Designing an antibody against a Streptomyces DUF1918 domain

The surface this binder covers is built mostly from beta strands, bordered by loops that carry both acidic and basic side chains. It belongs to a DUF1918 domain-containing protein from Streptomyces, and the binder is an antibody Fv.

Target sequence: MSVNLVVLGKEGQTSEHEGEVVHFVDGKEGQFSYSIDAGALLVWKADPAAATRVEVAYAPHAWIKVSGTRKDS

Starting design: VH: EVQLVESGGGLVQPGGSLRLSCAASGFTSSDYWMHWVRQAPGKGLEWVAYINENMDVTSYADSVKGRFTISADTSKNTAYLQMNSLRAEDTAVYYCARNDYDDDEPGLRPYWGQGTLVTVSS VL: DIQMTQSPSSLSASVGDRVTITCRASQSIYDDLAWYQQKPGKAPKLLIYSADTLESGVPSRFSGSRSGTDFTLTISSLQPEDFATYYCQQLRITPFTFGQGTKVEIK

In silico complex, binder last:
Amino acid sequence: MSVNLVVLGKEGQTSEHEGEVVHFVDGKEGQFSYSIDAGALLVWKADPAAATRVEVAYAPHAWIKVSGTRKDS
Amino acid sequence: EVQLVESGGGLVQPGGSLRLSCAASGFTSSDYWMHWVRQAPGKGLEWVAYINENMDVTSYADSVKGRFTISADTSKNTAYLQMNSLRAEDTAVYYCARNDYDDDEPGLRPYWGQGTLVTVSS
Amino acid sequence: DIQMTQSPSSLSASVGDRVTITCRASQSIYDDLAWYQQKPGKAPKLLIYSADTLESGVPSRFSGSRSGTDFTLTISSLQPEDFATYYCQQLRITPFTFGQGTKVEIK
């Protein structure tokens, strides 16, 4: 399972269909999930050798749309 | 056995339009992305566009944005590329490709069609 | 956009040689990299996906590896049928860019 994002990656992009598409695909580095905290999008990585950690965070106005595996907690 | 079959290529004048089709068969995954990739004569591979299985996310290369539209008809297992305002530099073999997300095979595993030739010439 | 810098652009080698082709991503792409072989007039053929997973039916002389943002395709003992152009592709962020290709010529 994975997390798929549309983020505001380039200057002047404001449409939900015009953003940059980003894949976080589960693999050997671990499993990805997301959460939303006060409007910020947090992408989590569950590493087999380490604790689950935030891999990247997007400010409330930096991301447009997310789908995929939602983190529980 | 899985198969992707492109069709709809041909000769067209600059400013014209073509619609390419990519018919998929034999696939069992319900979580996938369809892509178009092109290769101009003697050149490398260029990613063109993609659409997800829910048909609510699309993305385009800057070189085709505003002129090409990717779409899908899931009842026919077919993706489409509507190409408008065609230019000589759009001349290429167009491949469709598909990446499945499968619980048994983590990561992306692309599948490719055979290609269809589009020639844009007076 | 993520740039994929592939090297070398071309090489000549003898049957039996060890051949190494590299791609460097301009930013992290995790393991989201595929390697393709393309022969003239044919569609690209998948060799390796997820950076180091060998596609079914591909000979074991092909292997892939990753170190950070540096990715390597290795042919351990070059065979006459390995004459082709090889491409990498990142599948992390649109546009899903390719390296410029490496043409492998057999001496």

All structures and changes in binding here are computed, and none has been checked by measurement. Binder residues are labelled heavy or light and numbered sequentially along each chain, not by an antibody scheme. Each variant is built on the best design so far and compared with it.

Variant 1. What happens when light L91->S, R92->F and I93->F are made together in CDR-L3? Prediction: a large loss, with no reliable binding pose. Beforehand, light R92 hydrogen-bonds to the backbone of target H23 and rests on target F24, light I93 lies against target E20 and V22, and light L91 grazes target H23. Two new rings may crowd this stretch, but no single mutation can be blamed.

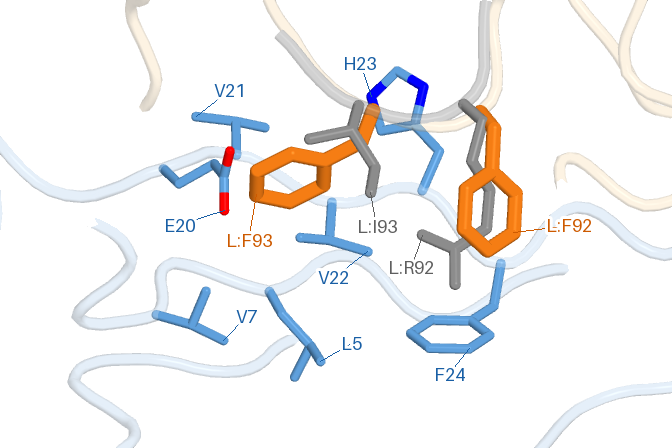
Light I93->F and R92->F, laid onto the earlier pose near target E20 to F24, with old side chains gray, new ones orange and target residues blue. Each close-up shows one of several predicted models, with close polar atoms joined by dashes; a bond that most other predictions lack is treated as absent in the text.

Variant 2. How does the design respond to heavy W33->T, heavy P106->K and light T94->L? Prediction: it comes out far behind, and its placement is uncertain. The starting design has heavy W33 (CDR-H1) against target N4, while heavy P106 (CDR-H3) has no lasting contact. Light T94 (CDR-L3) packs against target V21 and hydrogen-bonds to its backbone. Either lost side chain that touched the target could matter.

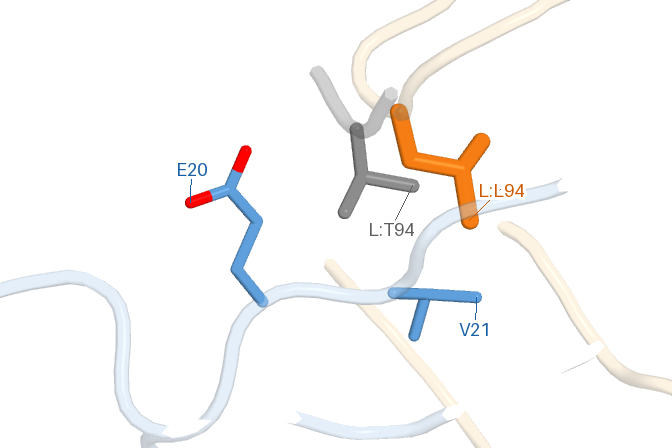
Light T94->L beside target E20 and V21.

Variant 3. What does light T94->Y do alone? Prediction: it is severely damaging, again leaving no dependable pose. Threonine is compact and has a hydroxyl close to its own main chain, which suits a position pressed against the backbone of target V21. Tyrosine is probably too bulky and cannot put its hydroxyl in the same place.

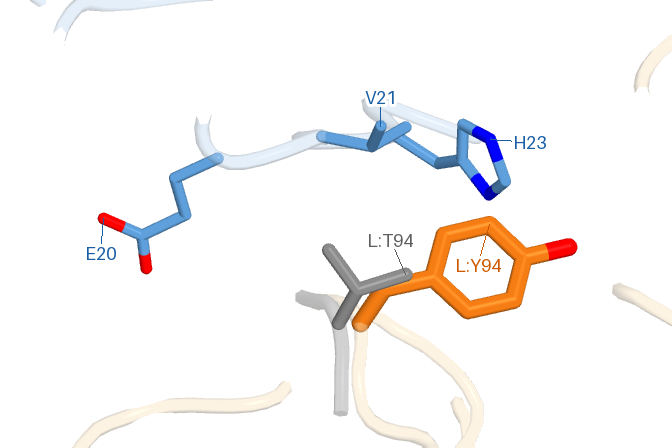
Light T94->Y with target E20, V21 and H23.

Variant 4. What follows from light R92->H by itself? Prediction: a gain, making this the best design so far. Histidine keeps the hydrogen bonds to the backbone of target H23 and the packing on target F24. Elsewhere, heavy Y101 reaches target M1 and light D32 slips off target V25. A compact ring may suit the neighboring phenylalanine better than a long charged chain, though the contacts do not settle it.

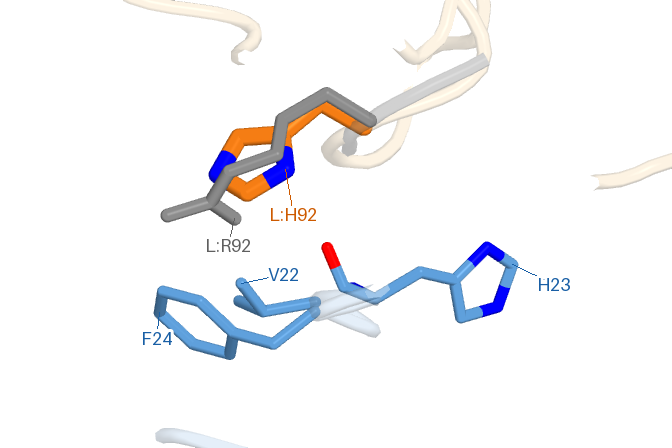
Light R92->H alongside target V22, H23 and F24.

Variant 5. What is the effect of heavy V57->P in CDR-H2? Prediction: no real change, so valine stays. Proline packs against target V6 as valine does, suggesting that either small nonpolar side chain serves. Heavy W33, Y101 and L108 lose touch with target V21, M1 and H23 respectively, at no evident cost.

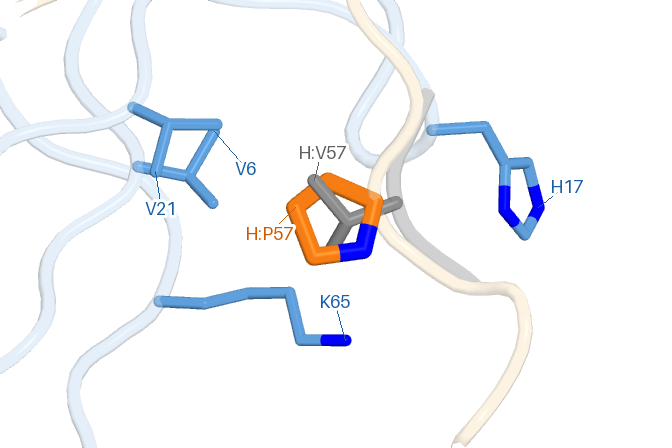
Heavy V57->P among target V6, H17, V21 and K65.

Variant 6. Where does light Y30->S, in CDR-L1, leave the design? Prediction: far behind. The tyrosine packs against target F24, F32 and E55 and hydrogen-bonds to that glutamate, whereas serine holds no steady contact. A hydroxyl evidently is not enough without the ring that covers the phenylalanines and gives it reach.

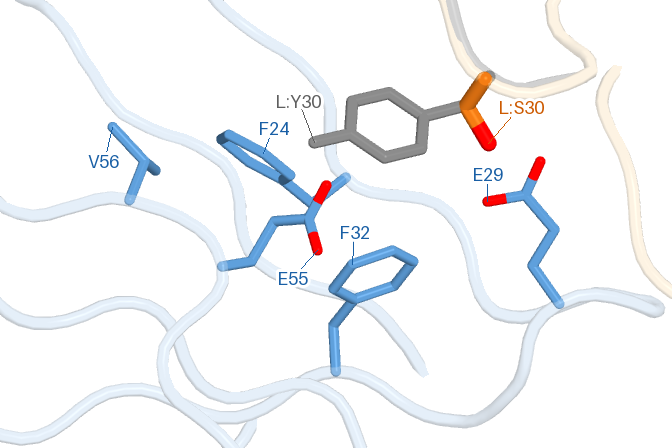
Light Y30->S facing target F24, E29, F32 and E55.

Variant 7. Does light D52->E, in CDR-L2, make a difference? Prediction: it is tolerated without benefit and is not kept. Both acids form a salt bridge with target K28, and the longer glutamate also packs against it. This flexible loop lysine seems able to meet either length.

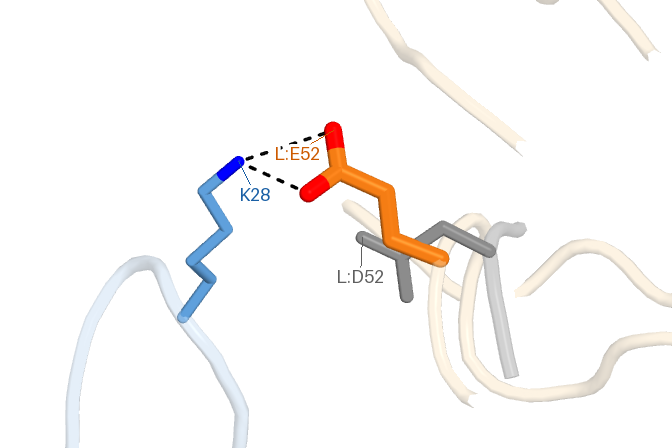
Light D52->E next to target K28.

Variant 8. What comes of heavy G107->F in CDR-H3? Prediction: essentially a tie, and glycine remains. Glycine only brushes target V25 and D26. Phenylalanine lies against target N4, while heavy Y101 leaves target M1 and heavy L108 leaves target H23. There appears to be room for a ring, but no net reward.

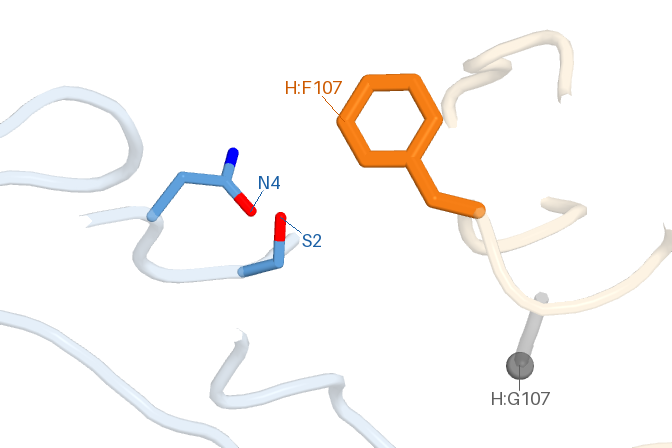
Heavy G107->F near target S2 and N4, with the old binder laid onto the new pose.

Variant 9. How does light L91->I fare? Prediction: level with the best design so far, which keeps leucine. Both residues hydrogen-bond to target H23 through their own backbone, so moving the side-chain branch plausibly matters little.

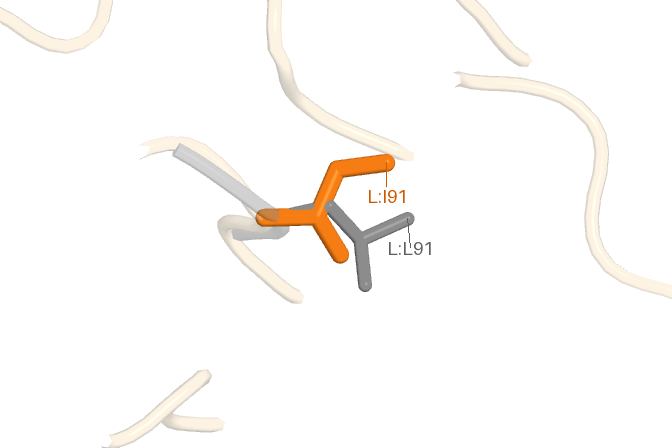
Light L91->I, with no target residue near enough to be drawn.

Variant 10. What does light D32->Y do in CDR-L1? Prediction: the variant comes out ahead and is carried forward. The aspartate hardly reaches target H23 and V25. Tyrosine packs against target F24 and V25 and hydrogen-bonds to the backbone of the latter, so it probably helps by covering nonpolar surface while satisfying a polar group. Other contacts shift too: heavy D62 pairs with target K10, heavy K65 comes near that like charge, and heavy Y101 moves from target M1 to S2.

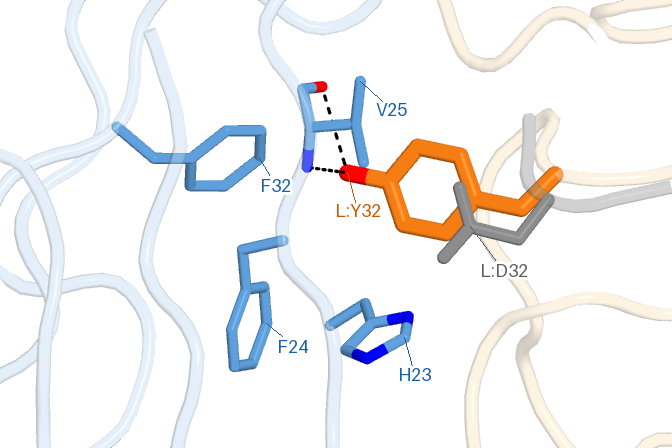
Light D32->Y with target H23, F24, V25 and F32.

Variant 11. What is the result of combining light Y30->A, D31->K and T53->D? Prediction: a large loss. Light K31 turns a like-charge encounter with target E29 into a salt bridge, and light D53 (CDR-L2) pairs with target K28, which threonine scarcely touched. However, light D52 and R66 lose their bridges to those same residues, and alanine makes none of the tyrosine's contacts. The charge pairs are merely exchanged, and variant 6 points to the missing ring as the likely cause.

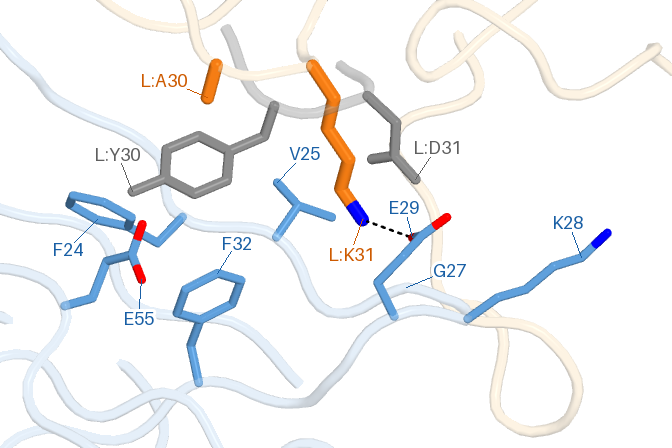
Light Y30->A and D31->K near target F24, K28, E29, F32 and E55.

Variant 12. And light Y30->D alone? Prediction: strongly damaging. The packing on target F24, E29, F32 and E55 disappears along with the hydrogen bond, and aspartate sits close to both glutamates. Repulsion probably adds to the cost of losing the ring. Heavy P106 picks up target G27, which does not compensate.

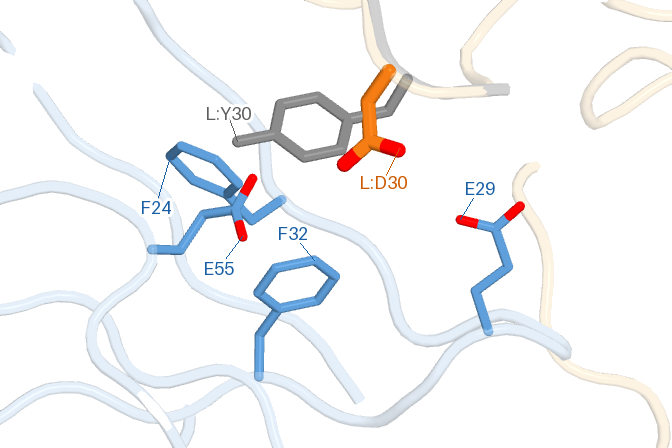
Light Y30->D among target F24, E29, F32 and E55.

Variant 13. How do heavy M55->F, heavy D100->V and light Y30->S perform together? Prediction: they fall well behind. Heavy positions 55 (CDR-H2) and 100 (CDR-H3) make no lasting target contact before or after. Light S30 just grazes target E29, abandoning the aromatic patch, which could account for the result by itself.

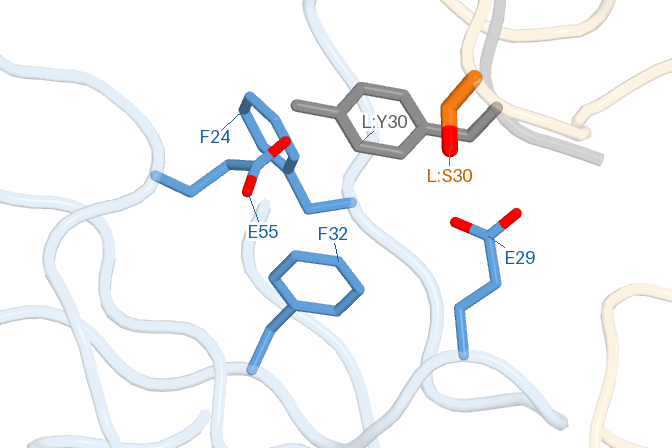
Light Y30->S with target F24, E29, F32 and E55.

Variant 14. What about heavy E53->K and P110->G with light Y30->S? Prediction: the loss is again large. Neither heavy position, in CDR-H2 and CDR-H3 respectively, engages the target with either side chain. Light S30 has no stable contact, although heavy P106 meets target G27. The serine is the likeliest cause, and any effect of the heavy mutations is hidden.

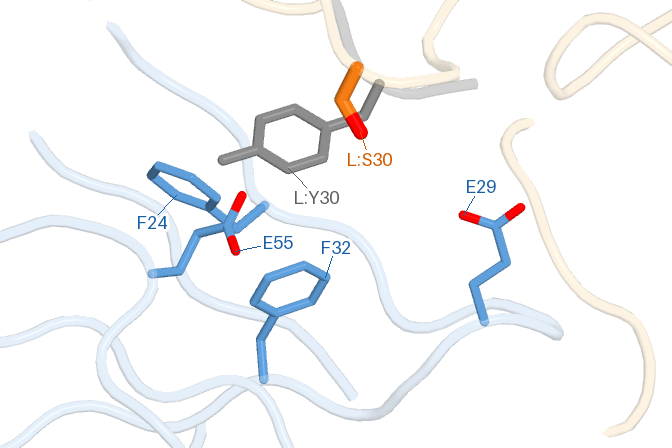
Light Y30->S opposite target F24, E29, F32 and E55.

Variant 15. Does heavy P106->T matter? Prediction: it is neutral, and proline is retained. Proline skims target D26 and G27, and threonine makes no steady contact, as might be expected at the fringe of an interface. A new salt bridge between light D31 and target K28 brings no clear advantage.

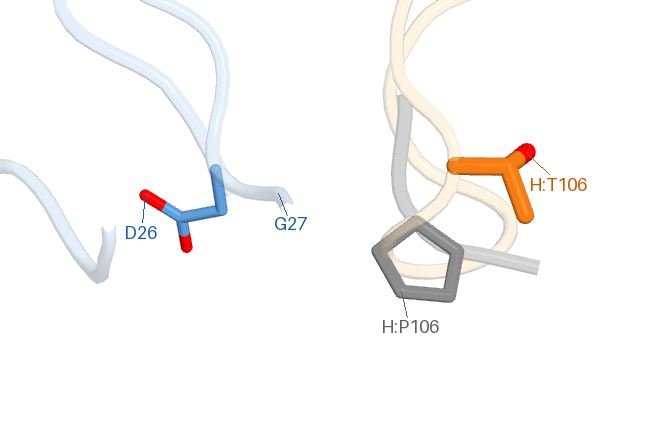
Heavy P106->T near target D26 and G27.

Variant 16. What happens with heavy D56->F, heavy G107->E and light F96->L? Prediction: the combination is advantageous and becomes the best design so far. In CDR-H2, heavy position 56 trades a salt bridge with target K65 for hydrogen bonds from its own backbone to target H17 and K65. Neighboring heavy M55 now packs against target N4 and K65 and makes a backbone hydrogen bond to that lysine. Heavy position 107 gives up a backbone bond with target D26 to hydrogen-bond with target S2 and lie against V25, both of which heavy Y101 leaves. Light L96 (CDR-L3) only brushes target H23, where phenylalanine packed. A closer fit of CDR-H2 may explain the gain, but the mutations cannot be credited separately.

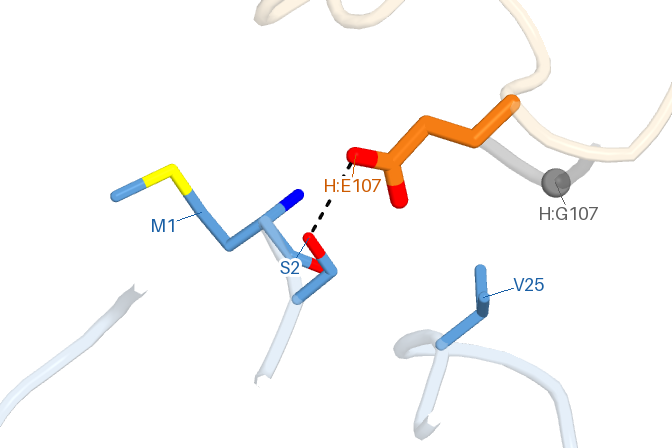
Heavy G107->E with target M1, S2 and V25, the old binder laid onto the new pose.

Variant 17. How does light D52->E behave in this new setting? Prediction: once more, no appreciable difference. The salt bridge with target K28 persists with either acid, and aspartate stays.

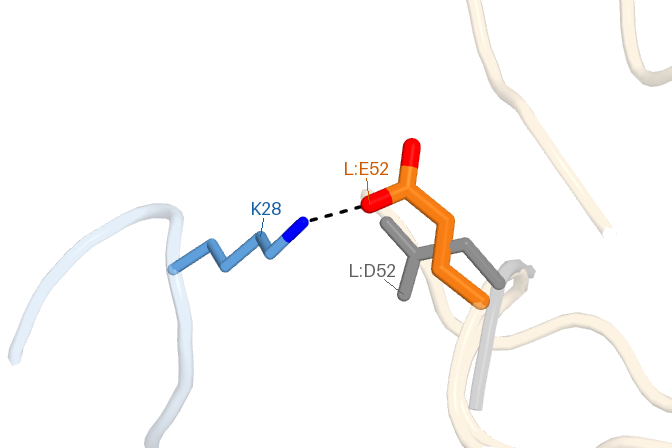
Light D52->E beside target K28.

Variant 18. What does heavy D103->N do in CDR-H3? Prediction: the design neither gains nor loses, so the mutation is left out. Both side chains make only glancing contact with target M1, and the charge seems unimportant here.

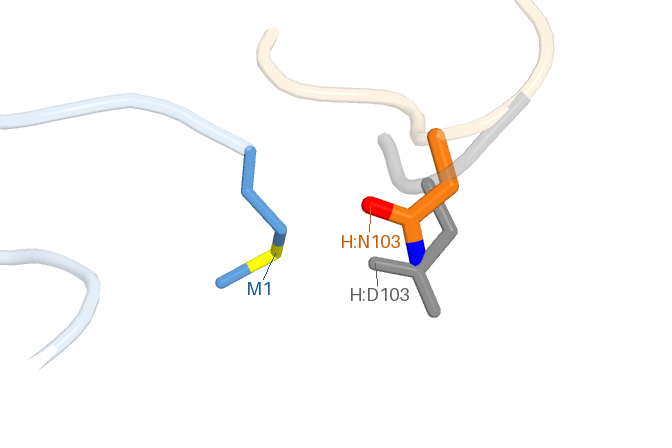
Heavy D103->N near target M1.

The best design overall is variant 16, carrying light R92->H, D32->Y and F96->L with heavy D56->F and G107->E. It comes out far ahead of the starting design in the prediction, and its interface is modelled with confidence.

Final design: VH: EVQLVESGGGLVQPGGSLRLSCAASGFTSSDYWMHWVRQAPGKGLEWVAYINENMFVTSYADSVKGRFTISADTSKNTAYLQMNSLRAEDTAVYYCARNDYDDDEPELRPYWGQGTLVTVSS VL: DIQMTQSPSSLSASVGDRVTITCRASQSIYDYLAWYQQKPGKAPKLLIYSADTLESGVPSRFSGSRSGTDFTLTISSLQPEDFATYYCQQLHITPLTFGQGTKVEIK

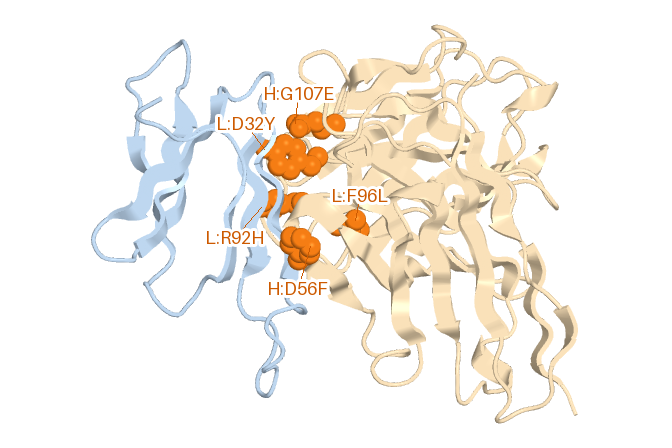
The whole final complex, with the target pale blue, the binder pale orange and side chains that differ from the start as orange spheres.

So what does this target want? The predictions favor a CDR-L3 that pairs with the backbone of target V21 and H23, with compact threonine at light 94, histidine over arginine at light 92, and isoleucine retained at light 93 against target E20 and V22. They also favor two tyrosines in CDR-L1: light Y30 covers target F24 and F32 and hydrogen-bonds to target E55, while light Y32 covers target F24 and V25 and bonds to the valine's backbone.

On the heavy side, the favored model draws CDR-H2 against target H17, G19 and K65, largely through backbone hydrogen bonds. Heavy W33 and Y50 lie on target H23, and heavy E107 reaches target S2. Heavy F56, heavy E107 and light L96 are supported only as a set. There is latitude for either acid at light 52, valine or proline at heavy 57, and leucine or isoleucine at light 91, while the mutations tried alone at heavy 103 and 106 change little.

The predictions argue against small or acidic residues at light 30, a bulky ring at light 94, and the combined rewrite of light 91 to 93 tried here. New salt bridges at the rim are not predicted to make up for lost aromatic packing.